# Shaping a minibinder against a PEP-CTERM protein

The target, a PEP-CTERM protein-sorting domain-containing protein from Betaproteobacteria: MNTQTNPITARLPAAIGQTLKAALAATALAGLCASAQAQTANSVGFTPVNTSTEVGNSFSVQVRGTGFADTVIGGGFGFSYNPAVINLASISINRTVWEFAAGAGLHDPASGTVSDVYFASFNGVPPSATGFDIATLNFVAVAEGTSALTLTPSIDFPWVNTDVEVLSVSYGGGTVLVGAVPEPGTWASFGLGLLALLPVMRRRLRAA

The starting 80-residue binder: MEEFKRILMDLMEEAGPTIMSEAWLVIFQAVMEYKKRRIAQGLSPTPPPEEMEEMRIFMEEYIEELLEYFAELARLEAQQ

This is the structural model for those sequences.
């Protein structure tokens, strides 16, 4: 016989144990239902979605949430980039918004992945027409090319509302295009030459 | 709030990596239960600094009982 009705169940206060079990079961079921209902609403994405820069430049991309109908008290994510094109210099979580707890996760620079960025707010982050900030990702462009930016869910740090329900979240992608630094002399030399010719040519044509 | 962060990290570390998402939810369940208790007493949901130790004690007791419950379920499953 299974011992699930034994002293451990009896040791939990009935109200607390029943509430937690109901919340965990409801969270799993609500997660499935919320996925069906809110799959276009709760969104996390990059801002800007597309970045163009040149080799050697530092630049930043924000991670922001939009379309959340619930007050959010915590969440997490991971992301990936192409480390041959850009390097991640730092992750800065917005501690004004996520004052309770935050962590930058586990960064593998060789594969260009970060997992388990997490953040929490004791006060809660209410619905907003303009969304909310989560983090700033600071990169350095290191080679010509294109890097995809991909957000991934964190299994360990699910998104949670004030009813302690797990939210279904849609993650957007992004891109970074890194170009070469233009050679500064070619266009400047050409333009200066043309400008220098115009006054001289005008004077000579008139004399003539 | 720094002391509360330390309590949270200690409890998450004790929970271990195999139940991290459950520990994450348990922590928030405890947070929301504490807020509900304060509101029911006519208090602000956010405790003032002098009441942080009382909140810490509540959180630890609530979380410990839930973690013991999940640990017993895990032991029972391992007996299969």
């Amino acid at each position: 016989m299974n011992t699930q009705t034994n002293p451990i169940t009896a040791r939990l206060p009935a109200a607390i144990g029943q509430t937690l079990k109901a919340a965990l079961a409801a969270t799993a079921l609500a997660g499935l239902c919320a996925s069906a209902q809110a799959q276009t609403a709760n969104s996390v994405g990059f801002t800007p979605v597309n970045t163009s820069t040149e080799v050697g430049n530092s630049f930043s991309v924000q991670v922001r949430g939009t379309g959340f109908a619930d007050t959010v008290i915590g969440g997490g994510f991971g992301f990936s980039y192409n480390p041959a094109v850009i390097n991640l210099a730092s992750i800065s979580i917005n501690r004004t918004v996520w004052e309770f707890a935050a962590g930058a996760g586990l960064h593998d620079p060789a594969s260009g992945t970060v997992s388990d960025v997490y953040f929490a707010s004791f006060n809660g982050v209410p619905p907003s027409a303009t969304g909310f900030d989560i983090a700033t990702l600071n990169f350095v462009a290191v080679a010509e090319g294109t890097s995809a930016l991909t957000l991934t869910p964190s299994i360990d740090f699910p998104w949670v509302n004030t009813d302690v329900e797990v939210l279904s979240v849609s993650y957007g992608g992004g891109t970074v295009l890194v170009g070469a630094v233009p050679e500064p002399g070619t266009w400047a030399s050409f333009g200066l030459g043309l400008l220098a010719l115009l006054p001289v040519m005008r004077r000579r044509l008139r004399a003539a | 709030m720094e002391e509360f962060k330390r309590i949270l990290m200690d409890l998450m570390e004790e929970a271990g990596p195999t139940i991290m998402s459950e520990a994450w939810l348990v922590i928030f369940q405890a947070v929301m239960e504490y807020k509900k208790r304060r509101i029911a007493q006519g208090l602000s949901p956010t405790p003032p600094p002098e009441e942080m130790e009382e909140m810490r004690i509540f959180m630890e007791e609530y979380i410990e009982e839930l973690l013991e419950y999940f640990a017993e379920l895990a032991r029972l499953e391992a007996q299969q």

The site is largely hydrophobic. Target strands supply Ile73, Gly74, Gly75, Phe100, Tyr118 and Ala120, while loops add Phe122, Phe157, Pro158, Val160 and Val164, along with charged Arg95 and Asp156. All structures and binding effects here are computed predictions, not laboratory measurements. Each step modifies the parent, the best design so far.

## 1. p.Phe28Tyr + p.Glu65Arg + p.Leu66Thr

Problem: Do these replacements weaken binding?

Solution: Yes, predicted binding weakens. In the parent, Phe28 on helix 2 rests against target Ile73, Gly74, Ala120, Val160 and Val164, while Glu65 and Leu66 on helix 3 meet target Leu12 and Leu20. The variant cannot be placed reliably, and no single replacement can be blamed.

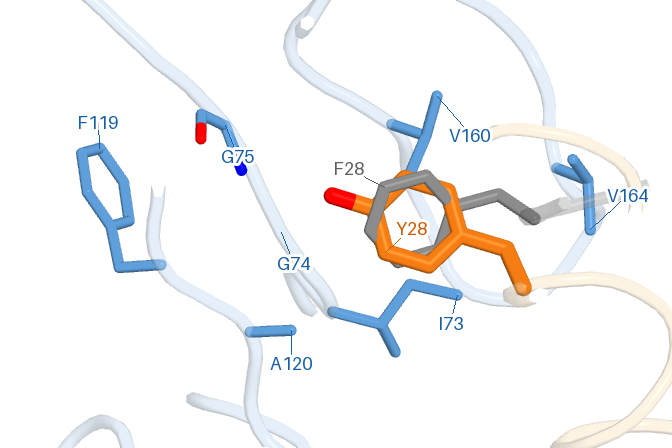
Binder p.Phe28Tyr, old side chain gray and new orange, with target Ile73, Ala120 and Val160 in blue. Throughout, dashed lines are the polar contacts of just the one model drawn; a bond that most other predictions lack is treated as absent in the text.

## 2. p.Trp24Ile

Problem: How does this variant fare against the parent?

Solution: It fares far worse in prediction, with no dependable docking. Binder Trp24, on helix 2, covers target Gly74, Gly75, Tyr118, Phe119, Phe157 and Pro158, and hydrogen-bonds to that proline's backbone. Glycines probably leave room for a broad ring, and isoleucine offers neither the ring nor its hydrogen-bond donor.

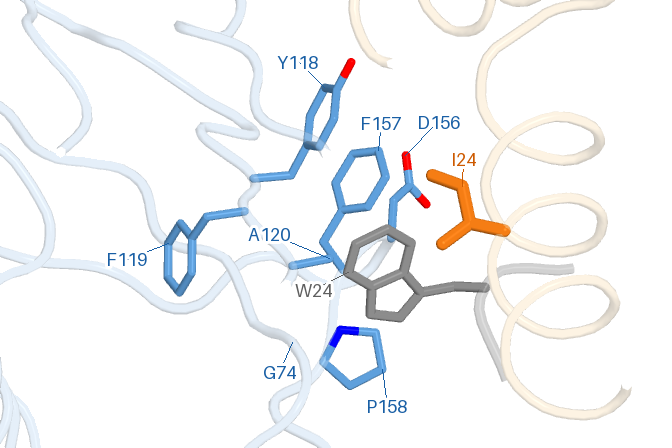
Binder p.Trp24Ile, overlaid on the parent's pose, near target Gly74, Tyr118 and Pro158.

## 3. p.Phe28Glu

Problem: In which direction, if any, does binding move?

Solution: Sharply downward, the model predicts, leaving no convincing complex. Glutamate would put a charge where the binder's ring meets target Ile73, Val160 and Val164. Shedding its water there is probably too costly.

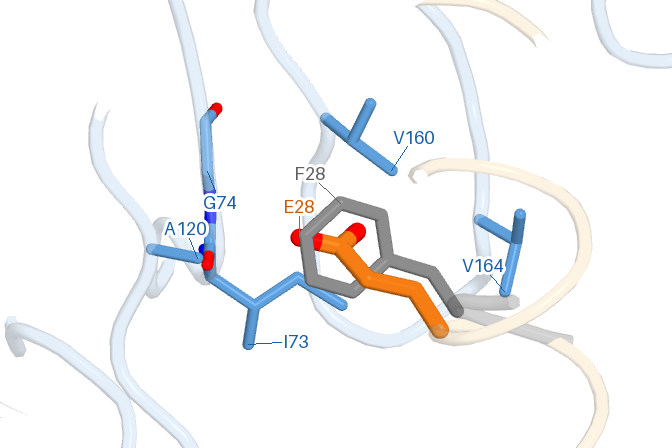
Binder p.Phe28Glu, overlaid on the parent's pose, near target Ile73, Val160 and Val164.

## 4. p.Phe4Val + p.Pro47Asn + p.Glu68Tyr

Problem: Does this combination make a weaker binder?

Solution: Yes, a much weaker one is predicted, with uncertain placement. The parent's Phe4, on helix 1, touches target Phe100, its loop residue Pro47 touches target Phe122, and its Glu68 has no steady partner. Poorer packing on those rings could explain the loss, but the replacements are not separated.

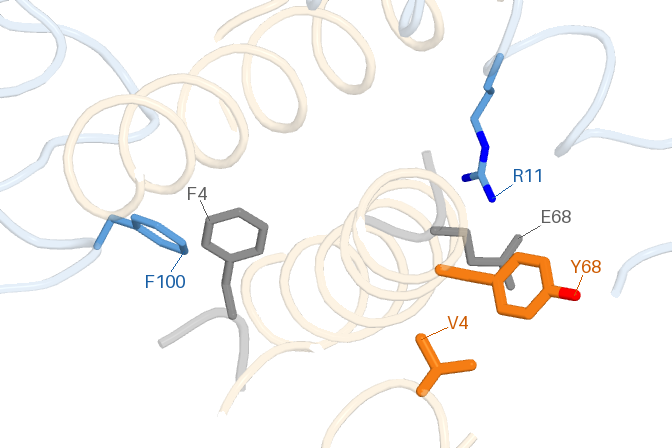
Binder p.Glu68Tyr + p.Phe4Val, with target Arg11 and Phe100.

## 5. p.Glu72Met

Problem: Which binds more strongly, variant or parent?

Solution: The variant is predicted to be stronger and becomes the parent. Binder position 72, on helix 3, makes no lasting target contact before or after, so contacts do not explain the gain.

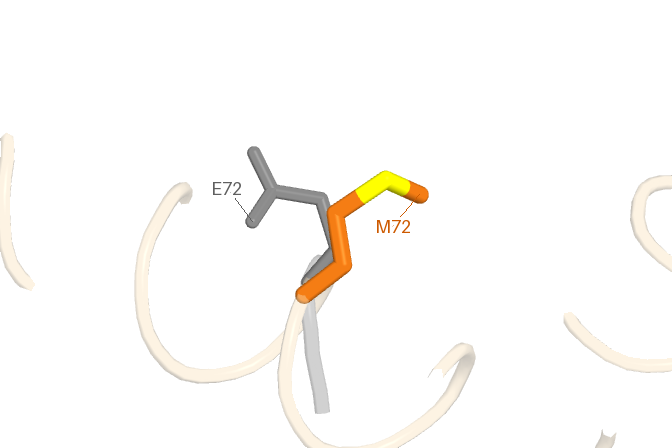
Binder p.Glu72Met, the old binder overlaid on the new pose, with no target residue nearby.

## 6. p.Gln29Glu + p.Met32Ile + p.Glu77Arg

Problem: Does this trio weaken binding?

Solution: Yes, predicted binding falls steeply, and no reliable arrangement emerges. On the parent's helix 2, Gln29 touches target Val164, and Met32 touches target Ile73, Thr162 and Val164. Binder Glu77 has no regular contact. New charge or branching beside this patch might be responsible.

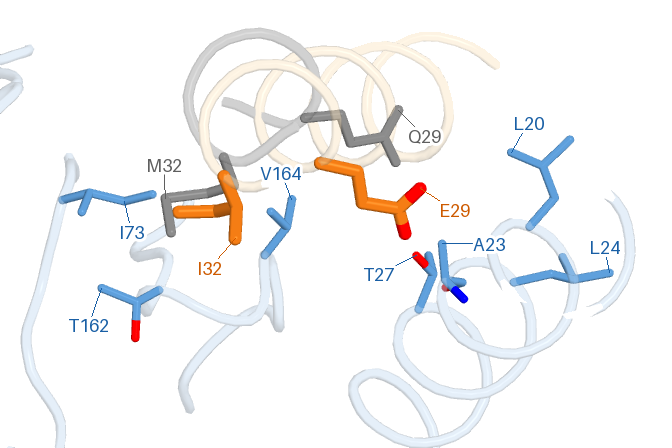
Binder p.Met32Ile + p.Gln29Glu, overlaid on the parent's pose, near target Ile73, Thr162 and Val164.

## 7. p.Gln29Glu

Problem: How does this replacement fare alone?

Solution: Far worse than the parent in prediction, again without a trustworthy fit. Exchanging amide for acid beside target Val164 is enough to harm this parent, perhaps because its arrangement accommodates the charge poorly.

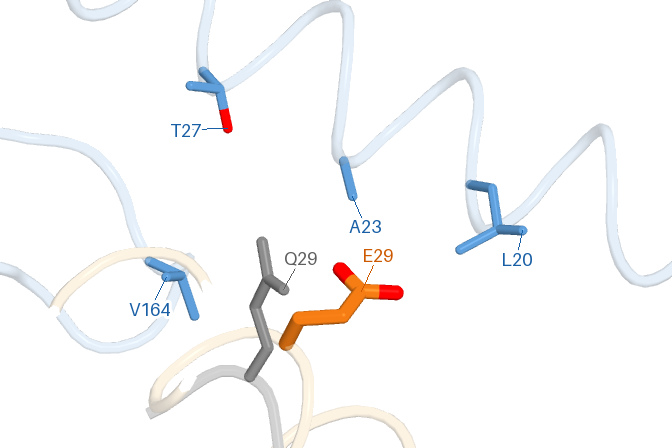
Binder p.Gln29Glu, overlaid on the parent's pose, near target Leu20 and Val164.

## 8. p.Glu2Asp + p.Phe4Tyr + p.Ile27Leu

Problem: Which way, if either, does binding change?

Solution: Neither way appreciably, as computed, so the parent stays. The binder shifts, and its Tyr4 and Leu27 meet target Phe100, which this parent's Ile27 only grazes and its Phe4 does not steadily reach. Binder position 2 stays unengaged. Extra contact need not bring improvement.

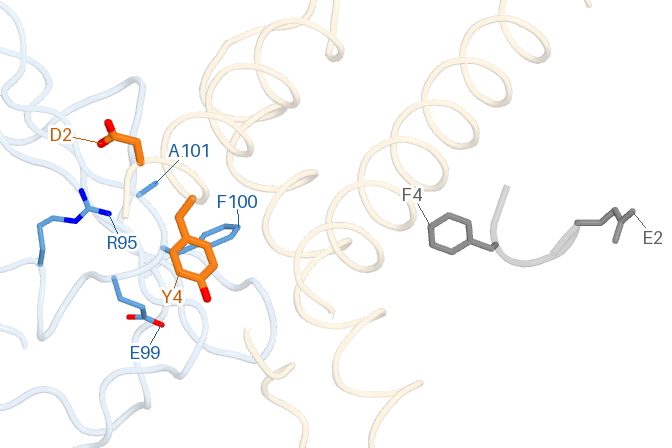
Binder p.Phe4Tyr + p.Glu2Asp, the old binder overlaid on the new pose, near target Arg95 and Phe100.

## 9. p.Gln29Glu + p.Leu67Gln + p.Glu68Ala

Problem: Do these replacements make a weaker binder?

Solution: No, a far stronger one is predicted, and it becomes the parent. The binder repositions: its Glu29 keeps the contact with target Val164, its Gln67 newly reaches target Phe157, and its position 68 remains free. Also on helix 3, Met52 gains target Phe122 and Arg56 gains target Phe100, despite approaching the target's like-charged Arg95.

Fuller engagement of helix 3 may explain the gain, and why the previously harmful Glu29 is now tolerated. No replacement earns the credit alone.

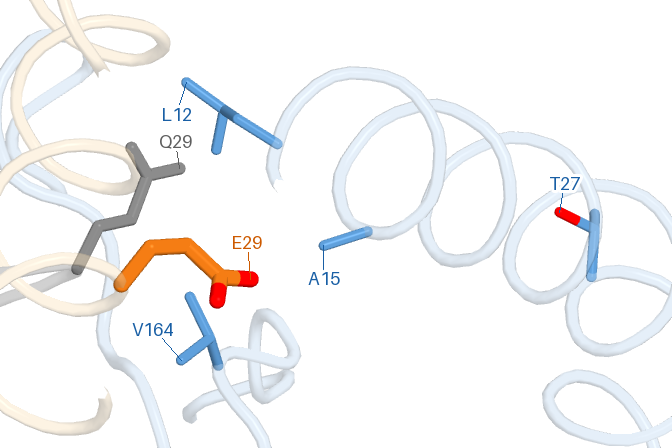
Binder p.Gln29Glu near target Thr27 and Val164.

## 10. p.Val31Ile + p.Lys35Gln + p.Glu60Met

Problem: Does variant or parent rank as the stronger binder?

Solution: Neither; their predicted binding is similar, and the parent stays. Despite a shift, binder position 31 still meets target Phe100 and Phe122, and position 35 still hydrogen-bonds to the latter's backbone. Binder Met60 lies against target Ala101 and Ala102, giving up glutamate's salt bridge to target Arg95 and hydrogen bond to the Ala102 backbone. In possible compensation, binder Met52 reaches target Phe100 and binder Arg56 leaves target Arg95.

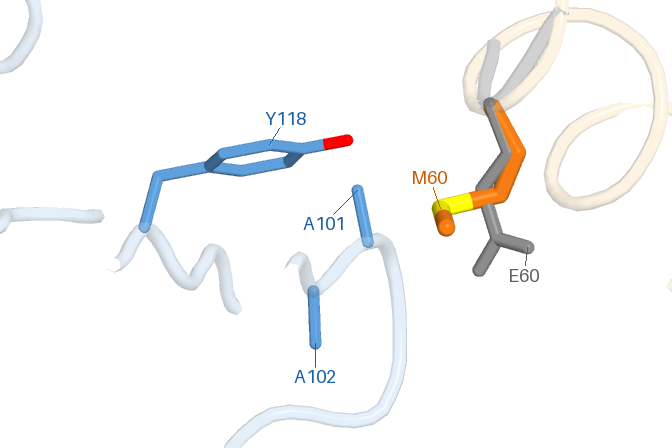
Binder p.Glu60Met, the old binder overlaid on the new pose, near target Ala101, Ala102 and Tyr118.

## 11. p.Glu13Arg

Problem: Does this charge reversal weaken binding?

Solution: No, modelled binding looks unaffected, and the parent is retained. Neither side chain at this helix 1 position steadily touches the target.

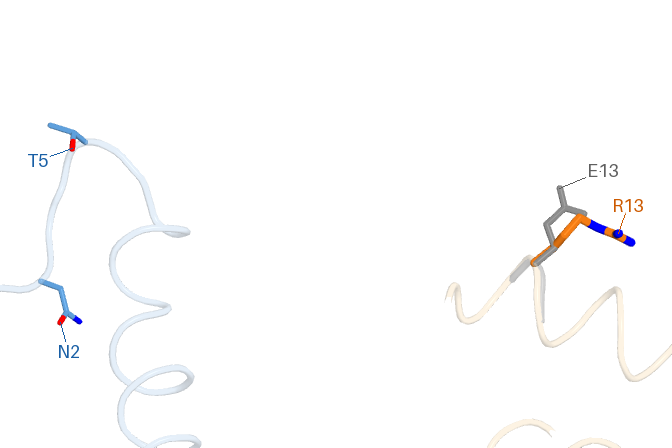
Binder p.Glu13Arg near target Asn2 and Thr5.

## 12. p.Leu11Thr + p.Glu13Arg + p.Glu14Phe

Problem: How does this variant compare with the parent?

Solution: About equally in prediction, so it is set aside. None of the new helix 1 residues holds the target, and binder Glu14 only brushes target Thr5 beforehand. Elsewhere, binder Met32 gains target Ile73 and binder Gln67 hydrogen-bonds to target Asp116 and Asp156, without evident benefit.

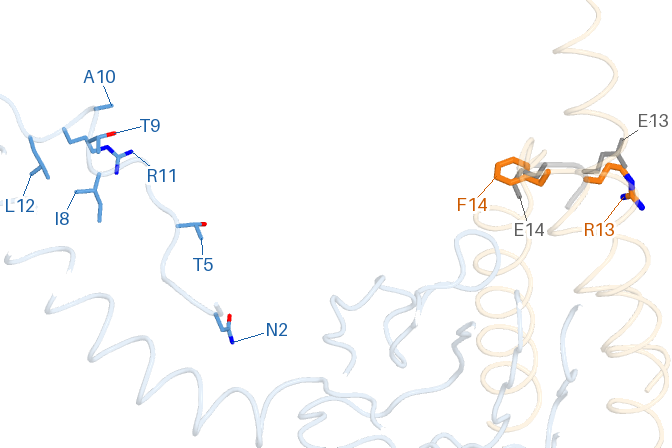
Binder p.Glu14Phe + p.Glu13Arg near target Thr5, Ile8 and Arg11.

## 13. p.Ala15Gly + p.Glu29Gln + p.Thr46Gln

Problem: What is the direction of any change in binding?

Solution: No clear change is predicted, and the parent stands. The binder shifts, its Gln29 still touching target Val164 and its position 15 still free. Its loop residue Gln46 keeps the hydrogen bond to target Asn123 and adds packing there. This suggests that step 9's gain does not require a charge at binder position 29.

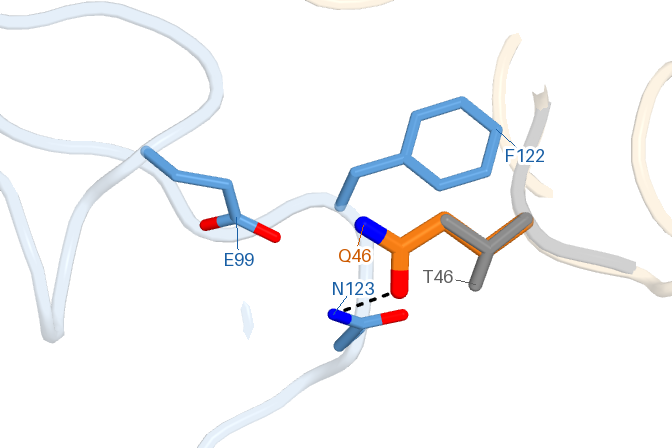
Binder p.Thr46Gln near target Glu99, Phe122 and Asn123.

## 14. p.Glu33Ala

Problem: Does alanine here make a weaker binder?

Solution: No, computed binding is essentially unchanged, as is the choice of parent. Although on helix 2, position 33 has no steady target partner with either side chain.

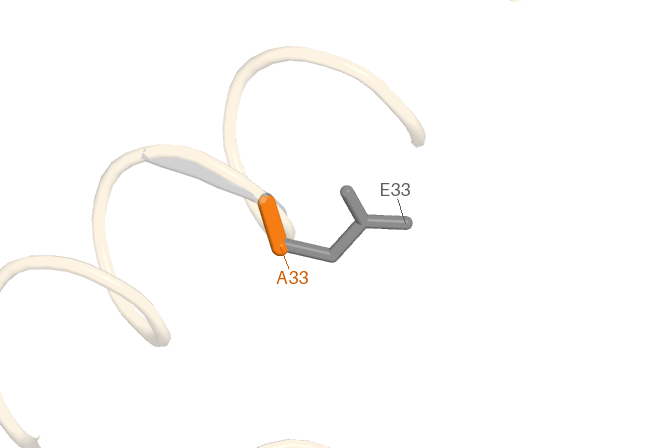
Binder p.Glu33Ala, the old binder overlaid on the new pose, with no target residue nearby.

## 15. p.Glu14Asp

Problem: Which holds the target more strongly, variant or parent?

Solution: They look equivalent in prediction, so the parent remains. The binder shifts and the shorter acid loses a glancing contact with target Thr5, which apparently matters little.

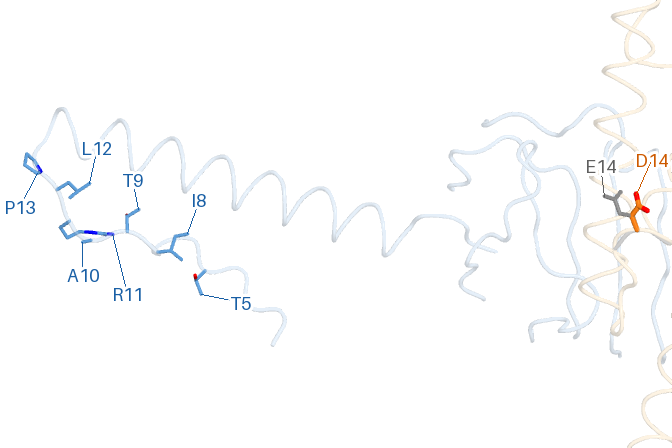
Binder p.Glu14Asp near target Thr5, Ile8 and Arg11.

## 16. p.Ala15Glu + p.Leu25Tyr + p.Glu33Gln

Problem: Does this set weaken binding?

Solution: No, predicted binding holds about level, and the parent is kept. Binder Tyr25 retains leucine's contacts with target Val160, Val164 and Val166, adding target Leu24 and Pro158. Binder Glu15 skims target Lys21, while binder Gln33 stays free. The binder's Ile27 and Met32 gain target Phe100 and Ile73 respectively, but its Glu29 loses target Val164. The larger ring seems tolerated.

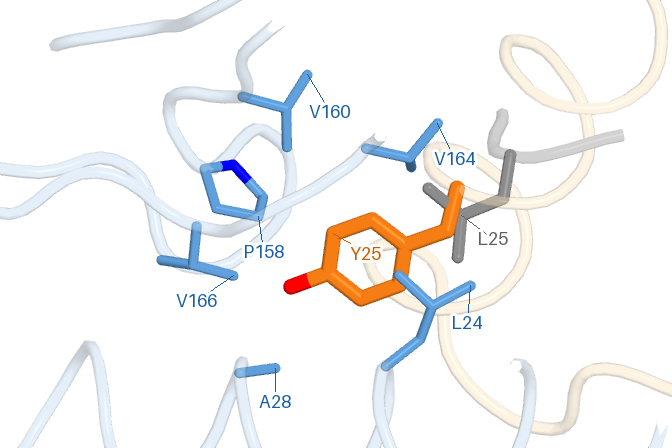
Binder p.Leu25Tyr near target Pro158, Val160, Val164 and Val166.

## The resulting design

The best design carries p.Gln29Glu + p.Leu67Gln + p.Glu68Ala + p.Glu72Met, from steps 5 and 9. It is predicted to bind far better than the start, through a confidently modelled interface.

Its sequence: MEEFKRILMDLMEEAGPTIMSEAWLVIFEAVMEYKKRRIAQGLSPTPPPEEMEEMRIFMEEYIEELQAYFAMLARLEAQQ

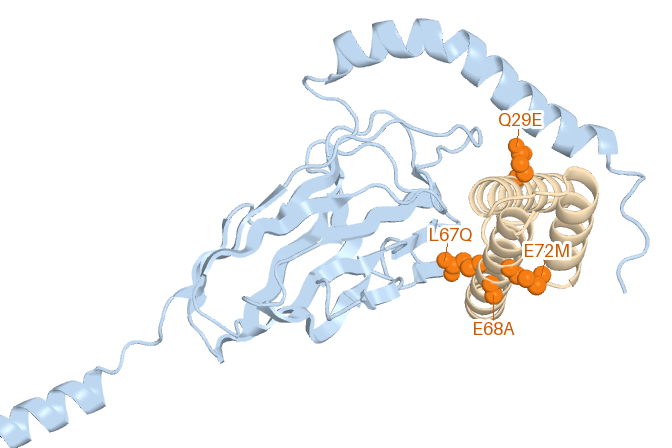
The final complex, target pale blue and binder pale orange, with side chains that differ from the start as orange spheres.

## What this target wants

The predictions favor an aromatic core on binder helix 2: Trp24 over the target's glycines, bonded to the target's Pro158 backbone, and Phe28 on the neighboring nonpolar patch. Hydrophobic side chains suit binder positions 25 and 31, while positions 35 and 46 offer hydrogen bonds to target Phe122 and Asn123.

They also favor a pose that engages binder helix 3, with Met52, Met55 and Met59 around target Phe100 and Phe122, and binder Ile63 and Gln67 against target Phe157. Binder positions 13, 14 and 33 tolerate the replacements tried.

The predictions argue against trading binder Trp24 for a smaller aliphatic residue or putting an acid at position 28, and suggest caution in changing Phe4 and Pro47 together. Glutamate at binder position 29 depends on context, so judge it alongside the replacements that accompany it.